# A nanobody against a bacterial deazaflavin-dependent nitroreductase

The starting design was a nanobody (VHH) that sat with all three CDRs against a loop-rich surface of a bacterial deazaflavin-dependent nitroreductase. All structures and binding outcomes described here were computed, not measured.

Target sequence: MLFGKEHVERYQATDGEEGHEWQGTTTLILTTKGRKSGLERSTPLIYRTDGGAYVVVASKGGDPDDPQWYKNLQADPEAGVQVKADRFRARARTASTEEKRRLWPHMAEVWPQYDEYQASTDRDIPVVLLEPVG

Starting design: EVQLVESGGGLVQPGRSLTLSCAASGFTFSFYFMGWYRQAPGKQRELVAAIFDDKTSYADSVKGRFTISRDNAKNSIYLQMNSLRPEDTALYYCALGFIDAPSVDDEEDLYWGQGTQVTVSS

Predicted starting complex, target first:
């Protein structure tokens, strides 16, 4: 099974042939600019699509703090995205309360643990839309 | 707050065995991976073994000698280290990552223990 850095490396090297399908879900590689270091950081994330946007969840397993990639996007919402062999730029935005209410059930359908994560924390877990630019 | 407590390190002769243990606490959900990392003097920290659910992964340098296992009831993992070599000498860290899934790329999003020293010398 692929984890973390190995997941990213295999995904990138094989255009998603390894890593895109993961635990009954699909994943993309998100690349953000580290807000402190300025260095690029890549993270594999479960996604669904909504219109032309890619939807991801900043759950960090229900931790009370946001994941580093979400904090990086809050500082700089421009990001790189890879889905299989497709590589493109995107602009991230946090779903509104109404959008989250609509989108959350779709994300929990592919990964039911999201409901458990939200129940375990007072943090309002962000739903993020990655909107391709261009 | 997530806490990780390692134990089982020590000084051993080459060819001998050790078992490391790591107990995790401070969380209540079931979807997380745990793993062992090690850092030898002057080297970068490296992943040794990881476990998620019933699936395991190993660094090439330890395959066939080390075995990771998990006790879900105790939120604990173990590393059985057989046929130890001097190059296995390192500070061994337990790590835990919650599956947003898959895991995070940045070590800052992992939880780390304080480490347990393993020294292999004659």
């Amino acid at each position: 099974m692929l984890f973390g850095k190995e997941h990213v490396e295999r995904y990138q090297a094989t255009d998603g042939e390894e890593g895109h399908e993961w635990q009954g879900t699909t994943t993309l590689i998100l690349t953000t600019k580290g807000r402190k270091s300025g260095l690029e950081r890549s993270t594999p994330l479960i996604y669904r699509t909504d219109g032309g946007a890619y939807v991801v969840v900043a759950s960090k397993g229900g931790d009370p703090d946001d994941p580093q990639w979400y904090k990086n996007l809050q500082a700089d919402p421009e990001a790189g995205v890879q889905v299989k062999a497709d590589r493109f730029r995107a602009r991230a935005r946090t779903a509104s309360t109404e959008e989250k209410r609509r989108l959350w059930p779709h994300m929990a359908e592919v990964w039911p643990q999201y409901d458990e994560y939200q129940a375990s924390t007072d943090r309002d877990i962000p739903v993020v839309l990655l909107e391709p630019v261009g | 707050e997530v806490q990780l407590v390692e134990s089982g390190g020590g000084l051993v002769q080459p060819g001998r065995s050790l078992t490391l243990s790591c107990a995790a606490s401070g969380f209540t959900f079931s979807f997380y991976f745990m793993g062992w990392y090690r850092q030898a003097p002057g080297k970068q920290r490296e992943l040794v073994a990881a476990i998620f659910d019933d699936k395991t992964s190993y660094a090439d340098s330890v395959k066939g000698r080390f075995t990771i296992s998990r006790d879900n009831a105790k939120n604990s993992i173990y590393l059985q280290m057989n046929s130890l070599r001097p190059e296995d000498t390192a500070l061994y860290y337990c790590a835990l990552g919650f599956i947003d899934a898959p895991s995070v790329d940045d070590e800052e999003d992992l939880y780390w223990g304080q480490g347990t020293q393993v020294t292999v010398s004659s």

Numbering is sequential along each chain and follows no antibody scheme. Binder residues Phe33, Ala50 and Phe52 gathered around target Phe3, while binder Phe31 lay against target Trp111 and Gln113. In CDR3, Pro102 nestled among target His7, Trp22, Thr27 and Pro44, and Asp100 hydrogen-bonded to the target loop from Ser59 to Gly61. Each variant was made from the current lead, initially this design, and compared with it.

(1) The first variant combined F33I, F98K and V104I. Binder Phe33 had rested on target Phe3 and Phe98 on target Gly61, while Val104 grazed target Gly4. The set was flagged as making little difference to predicted affinity and was not kept. Ile33 preserved its contact, and Lys98 formed a salt bridge with target Asp63, without net benefit in this combination.

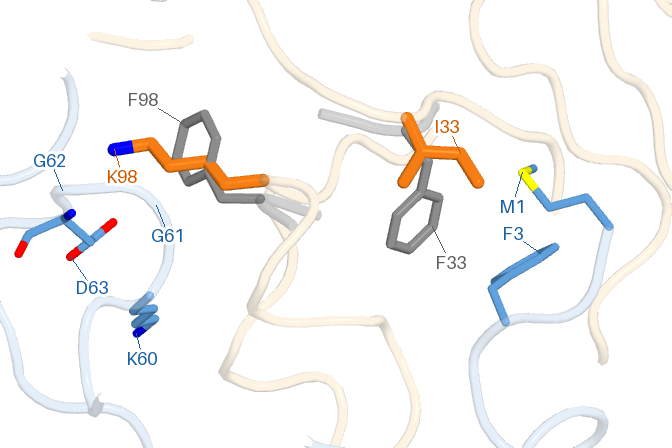
F98K and F33I near target Phe3, Gly61 and Asp63, with old side chains gray, new ones orange and target residues blue. Here and below, any dashes link polar atoms that lie close in one sampled model; a bond that most other predictions lack is treated as absent in the text.

(2) A101Y and D106Q changed an alanine that brushed target Trp22 and Pro44 to Ile46, and an aspartate that brushed target Arg41 and Gln68. Introducing them left predicted affinity about the same, and the lead stood. Tyr101 settled against target Trp22 and Gln106 against target Arg41, so added packing was evidently not enough.

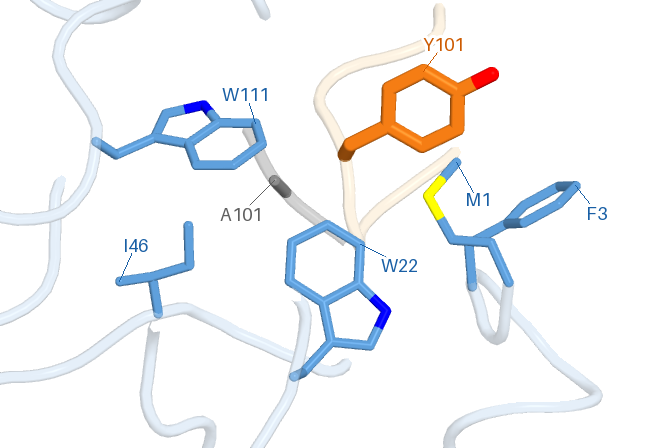
A101Y near target Phe3, Trp22 and Trp111.

(3) F98Q replaced the ring on target Gly61, and D109Q an acid that engaged target Lys60 and Gln68. The mutant's predicted binding was roughly preserved, and it was not adopted. In a shifted pose, Gln98 hydrogen-bonded to target Asp63 and the target Lys60 backbone, while Gln109 found no lasting partner. Gains and losses may have cancelled.

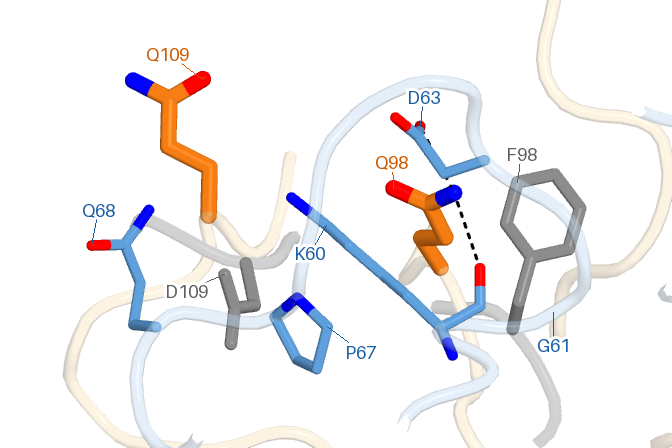
F98Q and D109Q near target Lys60, Asp63 and Gln68.

(4) D105K and D106T removed two acids that lightly touched target Arg41, the first also lying near target Lys5. The pair was flagged for a predicted affinity loss. No reliable pose emerged, but making CDR3 more positive beside these basic residues was plausibly unfavorable.

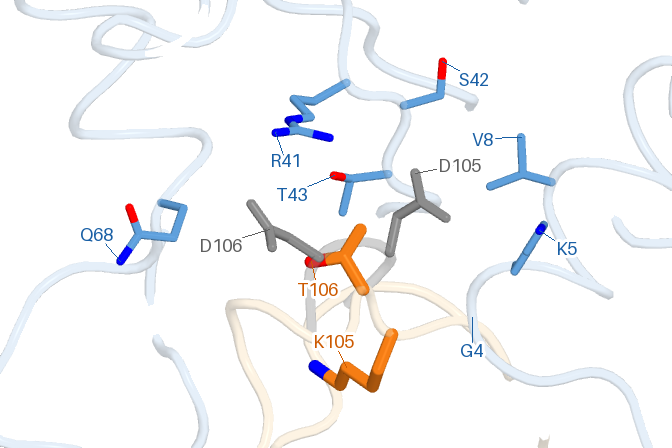
D105K and D106T laid onto the earlier design's pose, near target Lys5, Arg41 and Gln68.

(5) F29S, I99E and D109I came together. Binder Phe29 had contacted target Gly61, Tyr117 and Ser120, Ile99 had leaned on target Trp22 and Trp111, and Asp109 had paired with target Lys60. Introducing the three greatly decreased predicted affinity. The complex could not be modelled with confidence, although a charge beside two tryptophans and a forfeited salt bridge were possible costs.

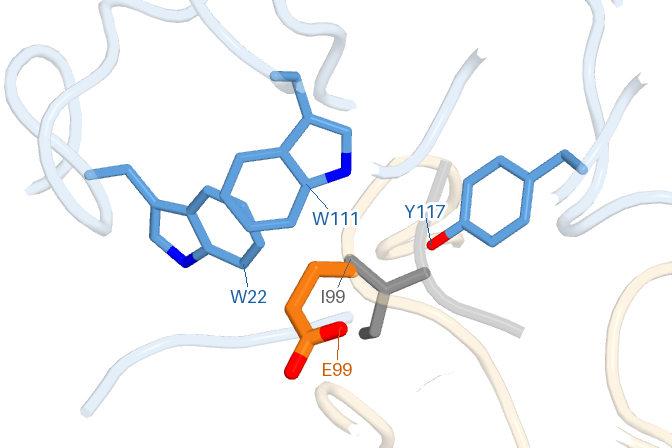
I99E near target Trp22, Trp111 and Tyr117.

(6) F52L and F98D replaced one ring spanning target Met1, Phe3, Trp22 and Gln23 and another on target Gly61. In this mutant, predicted binding was diminished. Its placement was uncertain. Leucine may have covered less surface, and Asp98 may have been repelled by target Asp63.

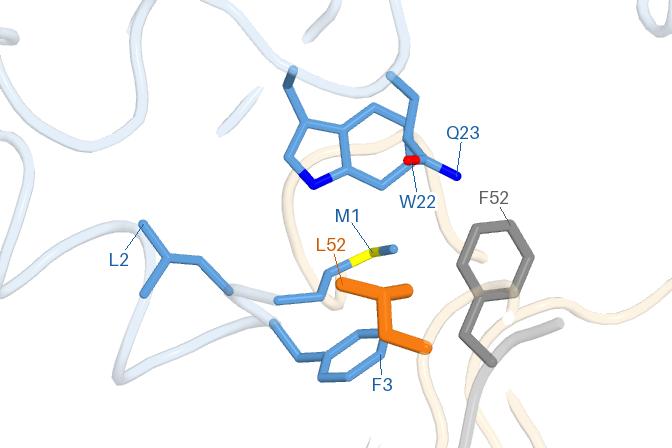
F52L laid onto the earlier design's pose, near target Met1, Phe3, Trp22 and Gln23.

(7) The next variant carried Y32N, F98N and I99V. Binder Tyr32 had lacked a steady partner, Phe98 had rested on target Gly61, and Ile99 had touched the two target tryptophans while its backbone bonded to target Tyr117. The set was flagged for a large predicted affinity gain and became the current lead. The pose shifted: Asn98 hydrogen-bonded to target Asp63, Val99 paired backbone to backbone with target Gly61, and Asn32 grazed target Gly61 and Tyr117. Binder Asp53 and Asp100 gained hydrogen bonds to target Tyr117 and Trp69, respectively. Three smaller side chains may have let the loops seat better, though none could be credited alone.

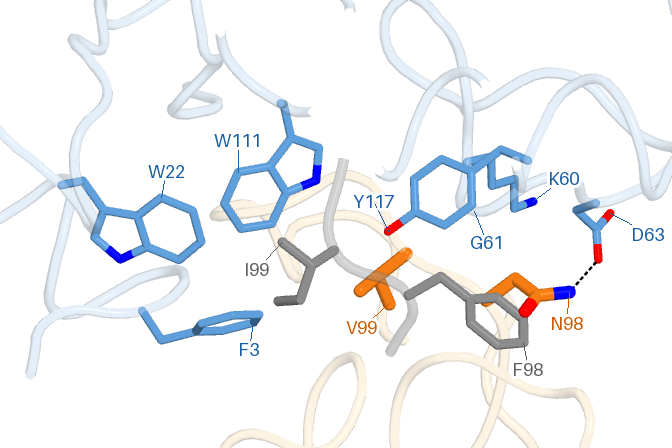
F98N and I99V near target Trp22, Gly61, Asp63 and Trp111.

(8) N32S, A101S and E107D altered an asparagine skimming target Gly61 and Tyr117, an alanine now against target Trp22 and Trp111, and a glutamate without steady contacts. Introducing them sharply decreased predicted affinity. Ser101 retained only target Trp22, neither Ser32 nor Asp107 held a contact, and binder Asp53 and Asn98 lost their hydrogen bonds. A hydroxyl may have suited the aromatic niche less well than a plain methyl group.

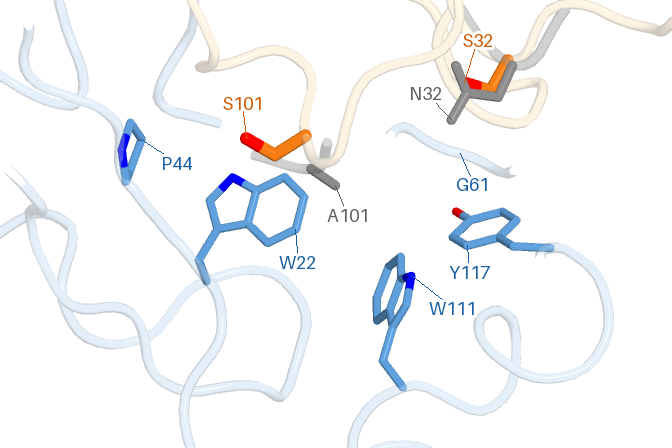
A101S and N32S near target Trp22, Gly61, Trp111 and Tyr117.

(9) Y58F, D100N and D109W followed. Binder Tyr58 had brushed target Met1, Asp100 had hydrogen-bonded to target Ser59, Lys60 and Trp69, and Asp109 had formed a salt bridge with target Lys60. The mutant's predicted binding was greatly diminished. The binder moved, leaving Asn100 bonded to the target Val57 backbone and Trp109 against target Gln68. Asparagine probably could not replace a carboxylate that accepted several hydrogen bonds, and the lost salt bridge may have compounded this.

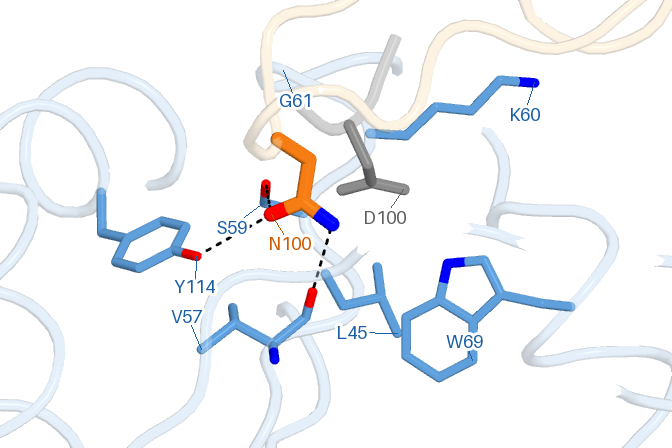
D100N near target Val57, Ser59, Lys60 and Trp69.

(10) D53H, V99E and D100Y changed residues hydrogen-bonded, respectively, to target Tyr117, to target Gly61, and to target Ser59, Lys60 and Trp69. The combination was flagged for a large predicted affinity loss. In an altered pose, His53 and Glu99 made only glancing contacts, and Tyr100 lay on target Trp22 and Pro44. Aromatic packing apparently did not repay the broken polar network.

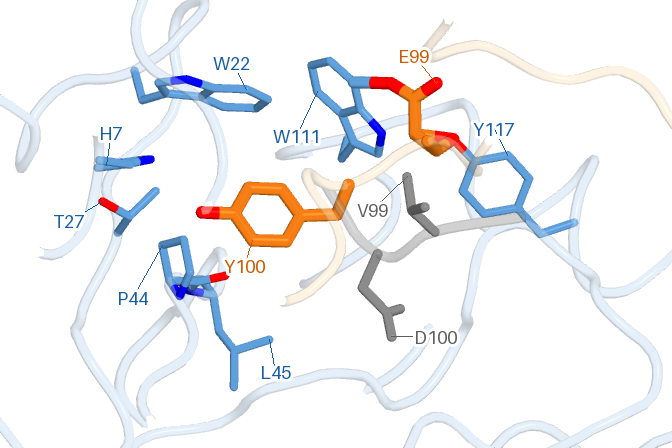
D100Y and V99E near target Trp22, Pro44 and Trp111.

(11) F29S and K55R replaced a phenylalanine that no longer held the target and a lysine just reaching target Gln23 and Trp111. Introducing them increased predicted affinity, and this variant became the current lead. Arg55 lay along target Met1, Gln23 and Trp111 and hydrogen-bonded to that glutamine, while binder Ser57 gained a bond to the target Met1 backbone. Since Ser29 made no steady contact, arginine's broad guanidinium group offered a plausible explanation, although it was not tested alone.

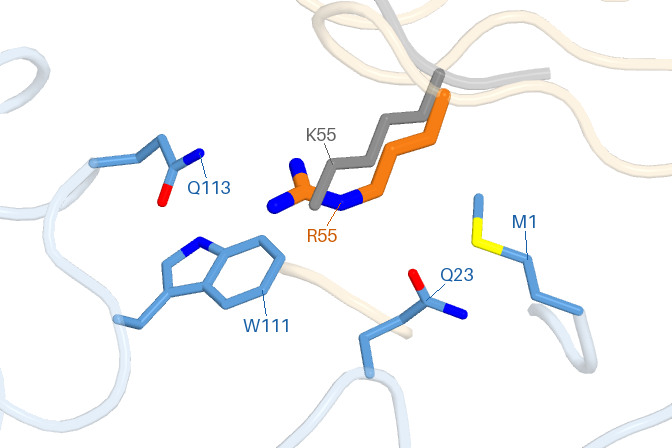
K55R near target Met1, Gln23 and Trp111.

(12) V99Y and D106E changed a valine touching target Phe3 and backbone-bonded to target Gly61, and an aspartate engaging target Arg41 and Gln68. Binding by the mutant was predicted to be diminished. Tyr99 kept the backbone bond but lost the packing, and Glu106 kept the salt bridge to target Arg41. Binder Asn32 and Asp105 each lost a hydrogen bond, suggesting that added bulk disturbed the fit.

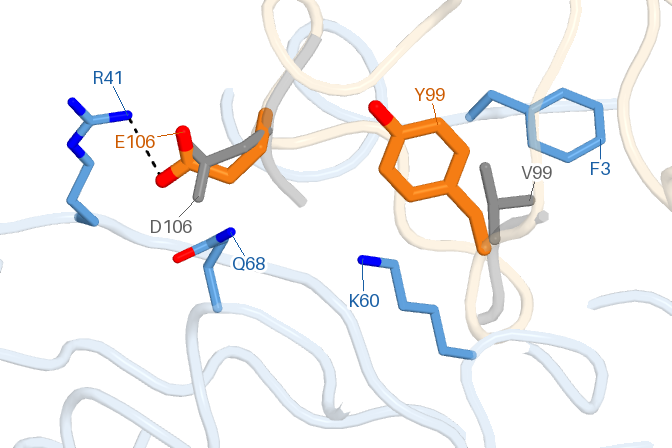
D106E and V99Y near target Phe3, Arg41 and Gln68.

(13) R55L, D100Y and S103T altered the arginine bonded to target Gln23, the aspartate held by target Ser59, Lys60 and Trp69, and a serine on target Pro44. They were flagged for a predicted loss of affinity. Thr103 kept its contact, but Leu55 gave up the hydrogen bond and target Trp111. Tyr100 bonded to target Thr43 and touched target Leu45, Pro67 and Trp69, probably an inadequate exchange for the carboxylate's network.

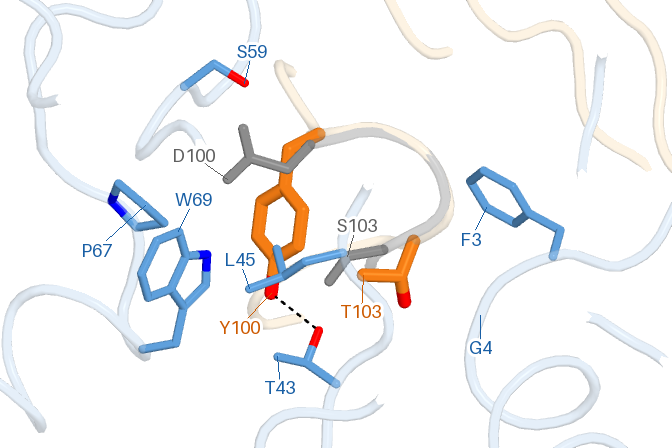
D100Y and S103T near target Thr43, Leu45, Ser59 and Trp69.

(14) F52E, S57G and S103G removed a ring against target Met1, Phe3 and Trp111, a serine bonded to target Met1, and a serine on target Pro44. Introducing them lowered predicted affinity. All three replacements made only faint contact, and binder Phe33 left target Phe3. Glutamate likely suited this nonpolar patch poorly, and the glycines may have loosened the loops.

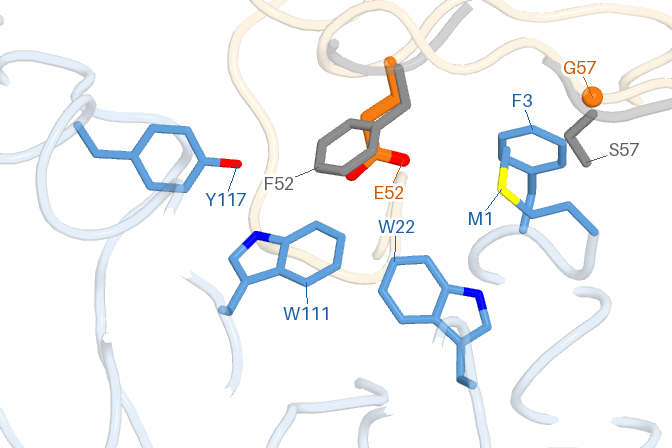
F52E and S57G near target Met1, Phe3 and Trp111.

(15) N98H and E107D changed the asparagine bonded to target Asp63 and a glutamate now paired with target Lys5. The mutant showed diminished binding in the prediction. His98 still hydrogen-bonded to target Asp63 and also touched target Gly61, whereas Asp107 lost the salt bridge. The shorter acid may have lacked reach, though histidine's bulk could also have mattered.

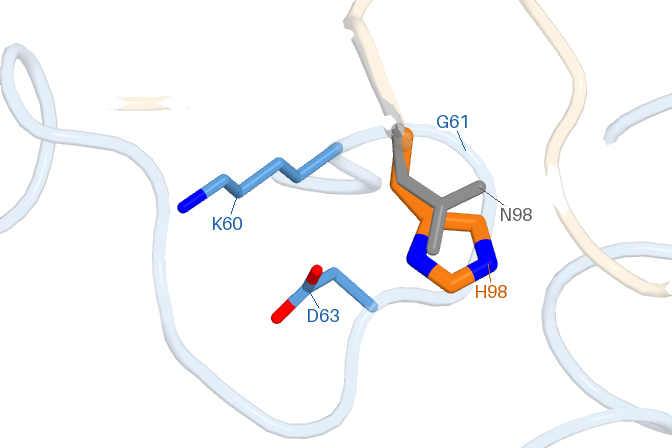
N98H near target Lys60, Gly61 and Asp63.

(16) R55K, T56A and N98E were combined. Binder Arg55 had spanned target Met1, Gln23 and Trp111, Thr56 had grazed target Met1, and Asn98 had bonded to target Asp63. The set was flagged for a steep fall in predicted affinity. Lys55 scarcely reached target Gln23, Ala56 had no steady partner, and Glu98 sat against target Asp63 without a hydrogen bond. Repulsion between the acids and loss of the arginine contacts may both have contributed.

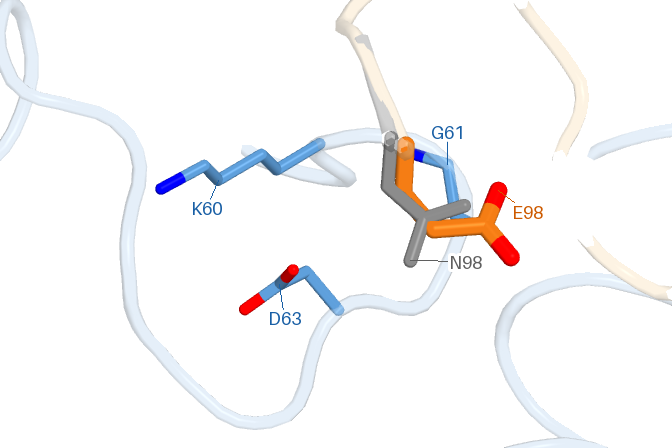
N98E near target Lys60, Gly61 and Asp63.

(17) N32V and T56S replaced an asparagine by now hydrogen-bonded to target Tyr117 and the threonine near target Met1. Introducing them decreased predicted affinity. Val32 rested on target Gly61 and Tyr117 without that bond, and Ser56 held no contact. Binder Arg55 also lost target Trp111, and Ser57 its bond to target Met1, so either change could have been responsible.

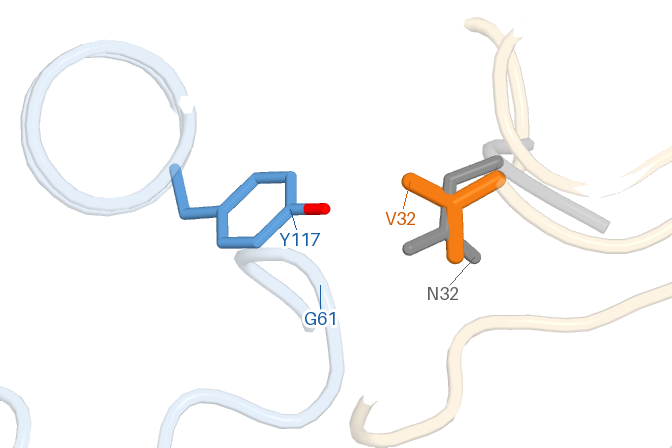
N32V near target Gly61 and Tyr117.

The best design overall was variant 11, which carried F29S, Y32N, K55R, F98N and I99V. It was predicted to bind far better than the starting design, and its interface was modelled with confidence.

Final design: EVQLVESGGGLVQPGRSLTLSCAASGFTSSFNFMGWYRQAPGKQRELVAAIFDDRTSYADSVKGRFTISRDNAKNSIYLQMNSLRPEDTALYYCALGNVDAPSVDDEEDLYWGQGTQVTVSS

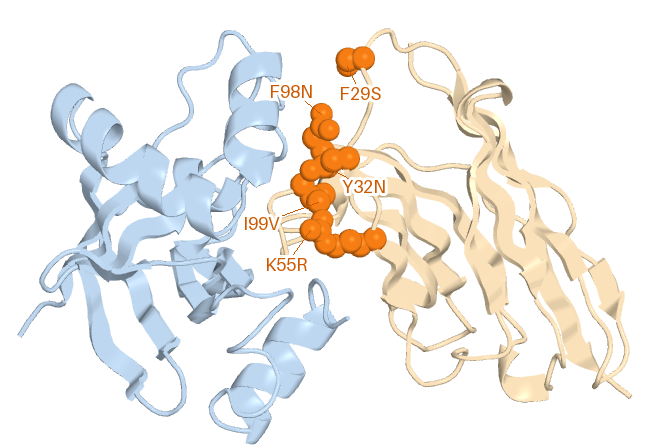
The whole final complex, with the target pale blue, the binder pale orange and side chains that differ from the start as orange spheres.

Against this target, the predictions favored a compact, acidic CDR3. Its center was Asp100, hydrogen-bonded to target Ser59, Lys60 and Trp69. Beside it were a small neutral amide at binder position 98 for target Asp63, valine at 99 with its backbone bonded to target Gly61, and Ala101 and Pro102 against target Trp22. Binder Asp105 hydrogen-bonded to target Thr43, and Asp106, Glu107 and Asp109 paired with target Arg41, Lys5 and Lys60, respectively.

Outside CDR3, the predictions favored nonpolar side chains at binder positions 33 and 52 around target Phe3, arginine at 55 across target Met1, Gln23 and Trp111, serine at 57 for the target Met1 backbone, and hydrogen-bonding groups at 32 and 53 for target Tyr117.

They disfavored variants that replaced binder Asp100, placed acids at 52, 98 or 99, stripped the acids from 105 and 106 together, or shortened Glu107. Because every variant combined changes, these preferences remained inferences, firmest where several variants agreed, as for keeping Asp100 and avoiding negative charge at 98 and 99.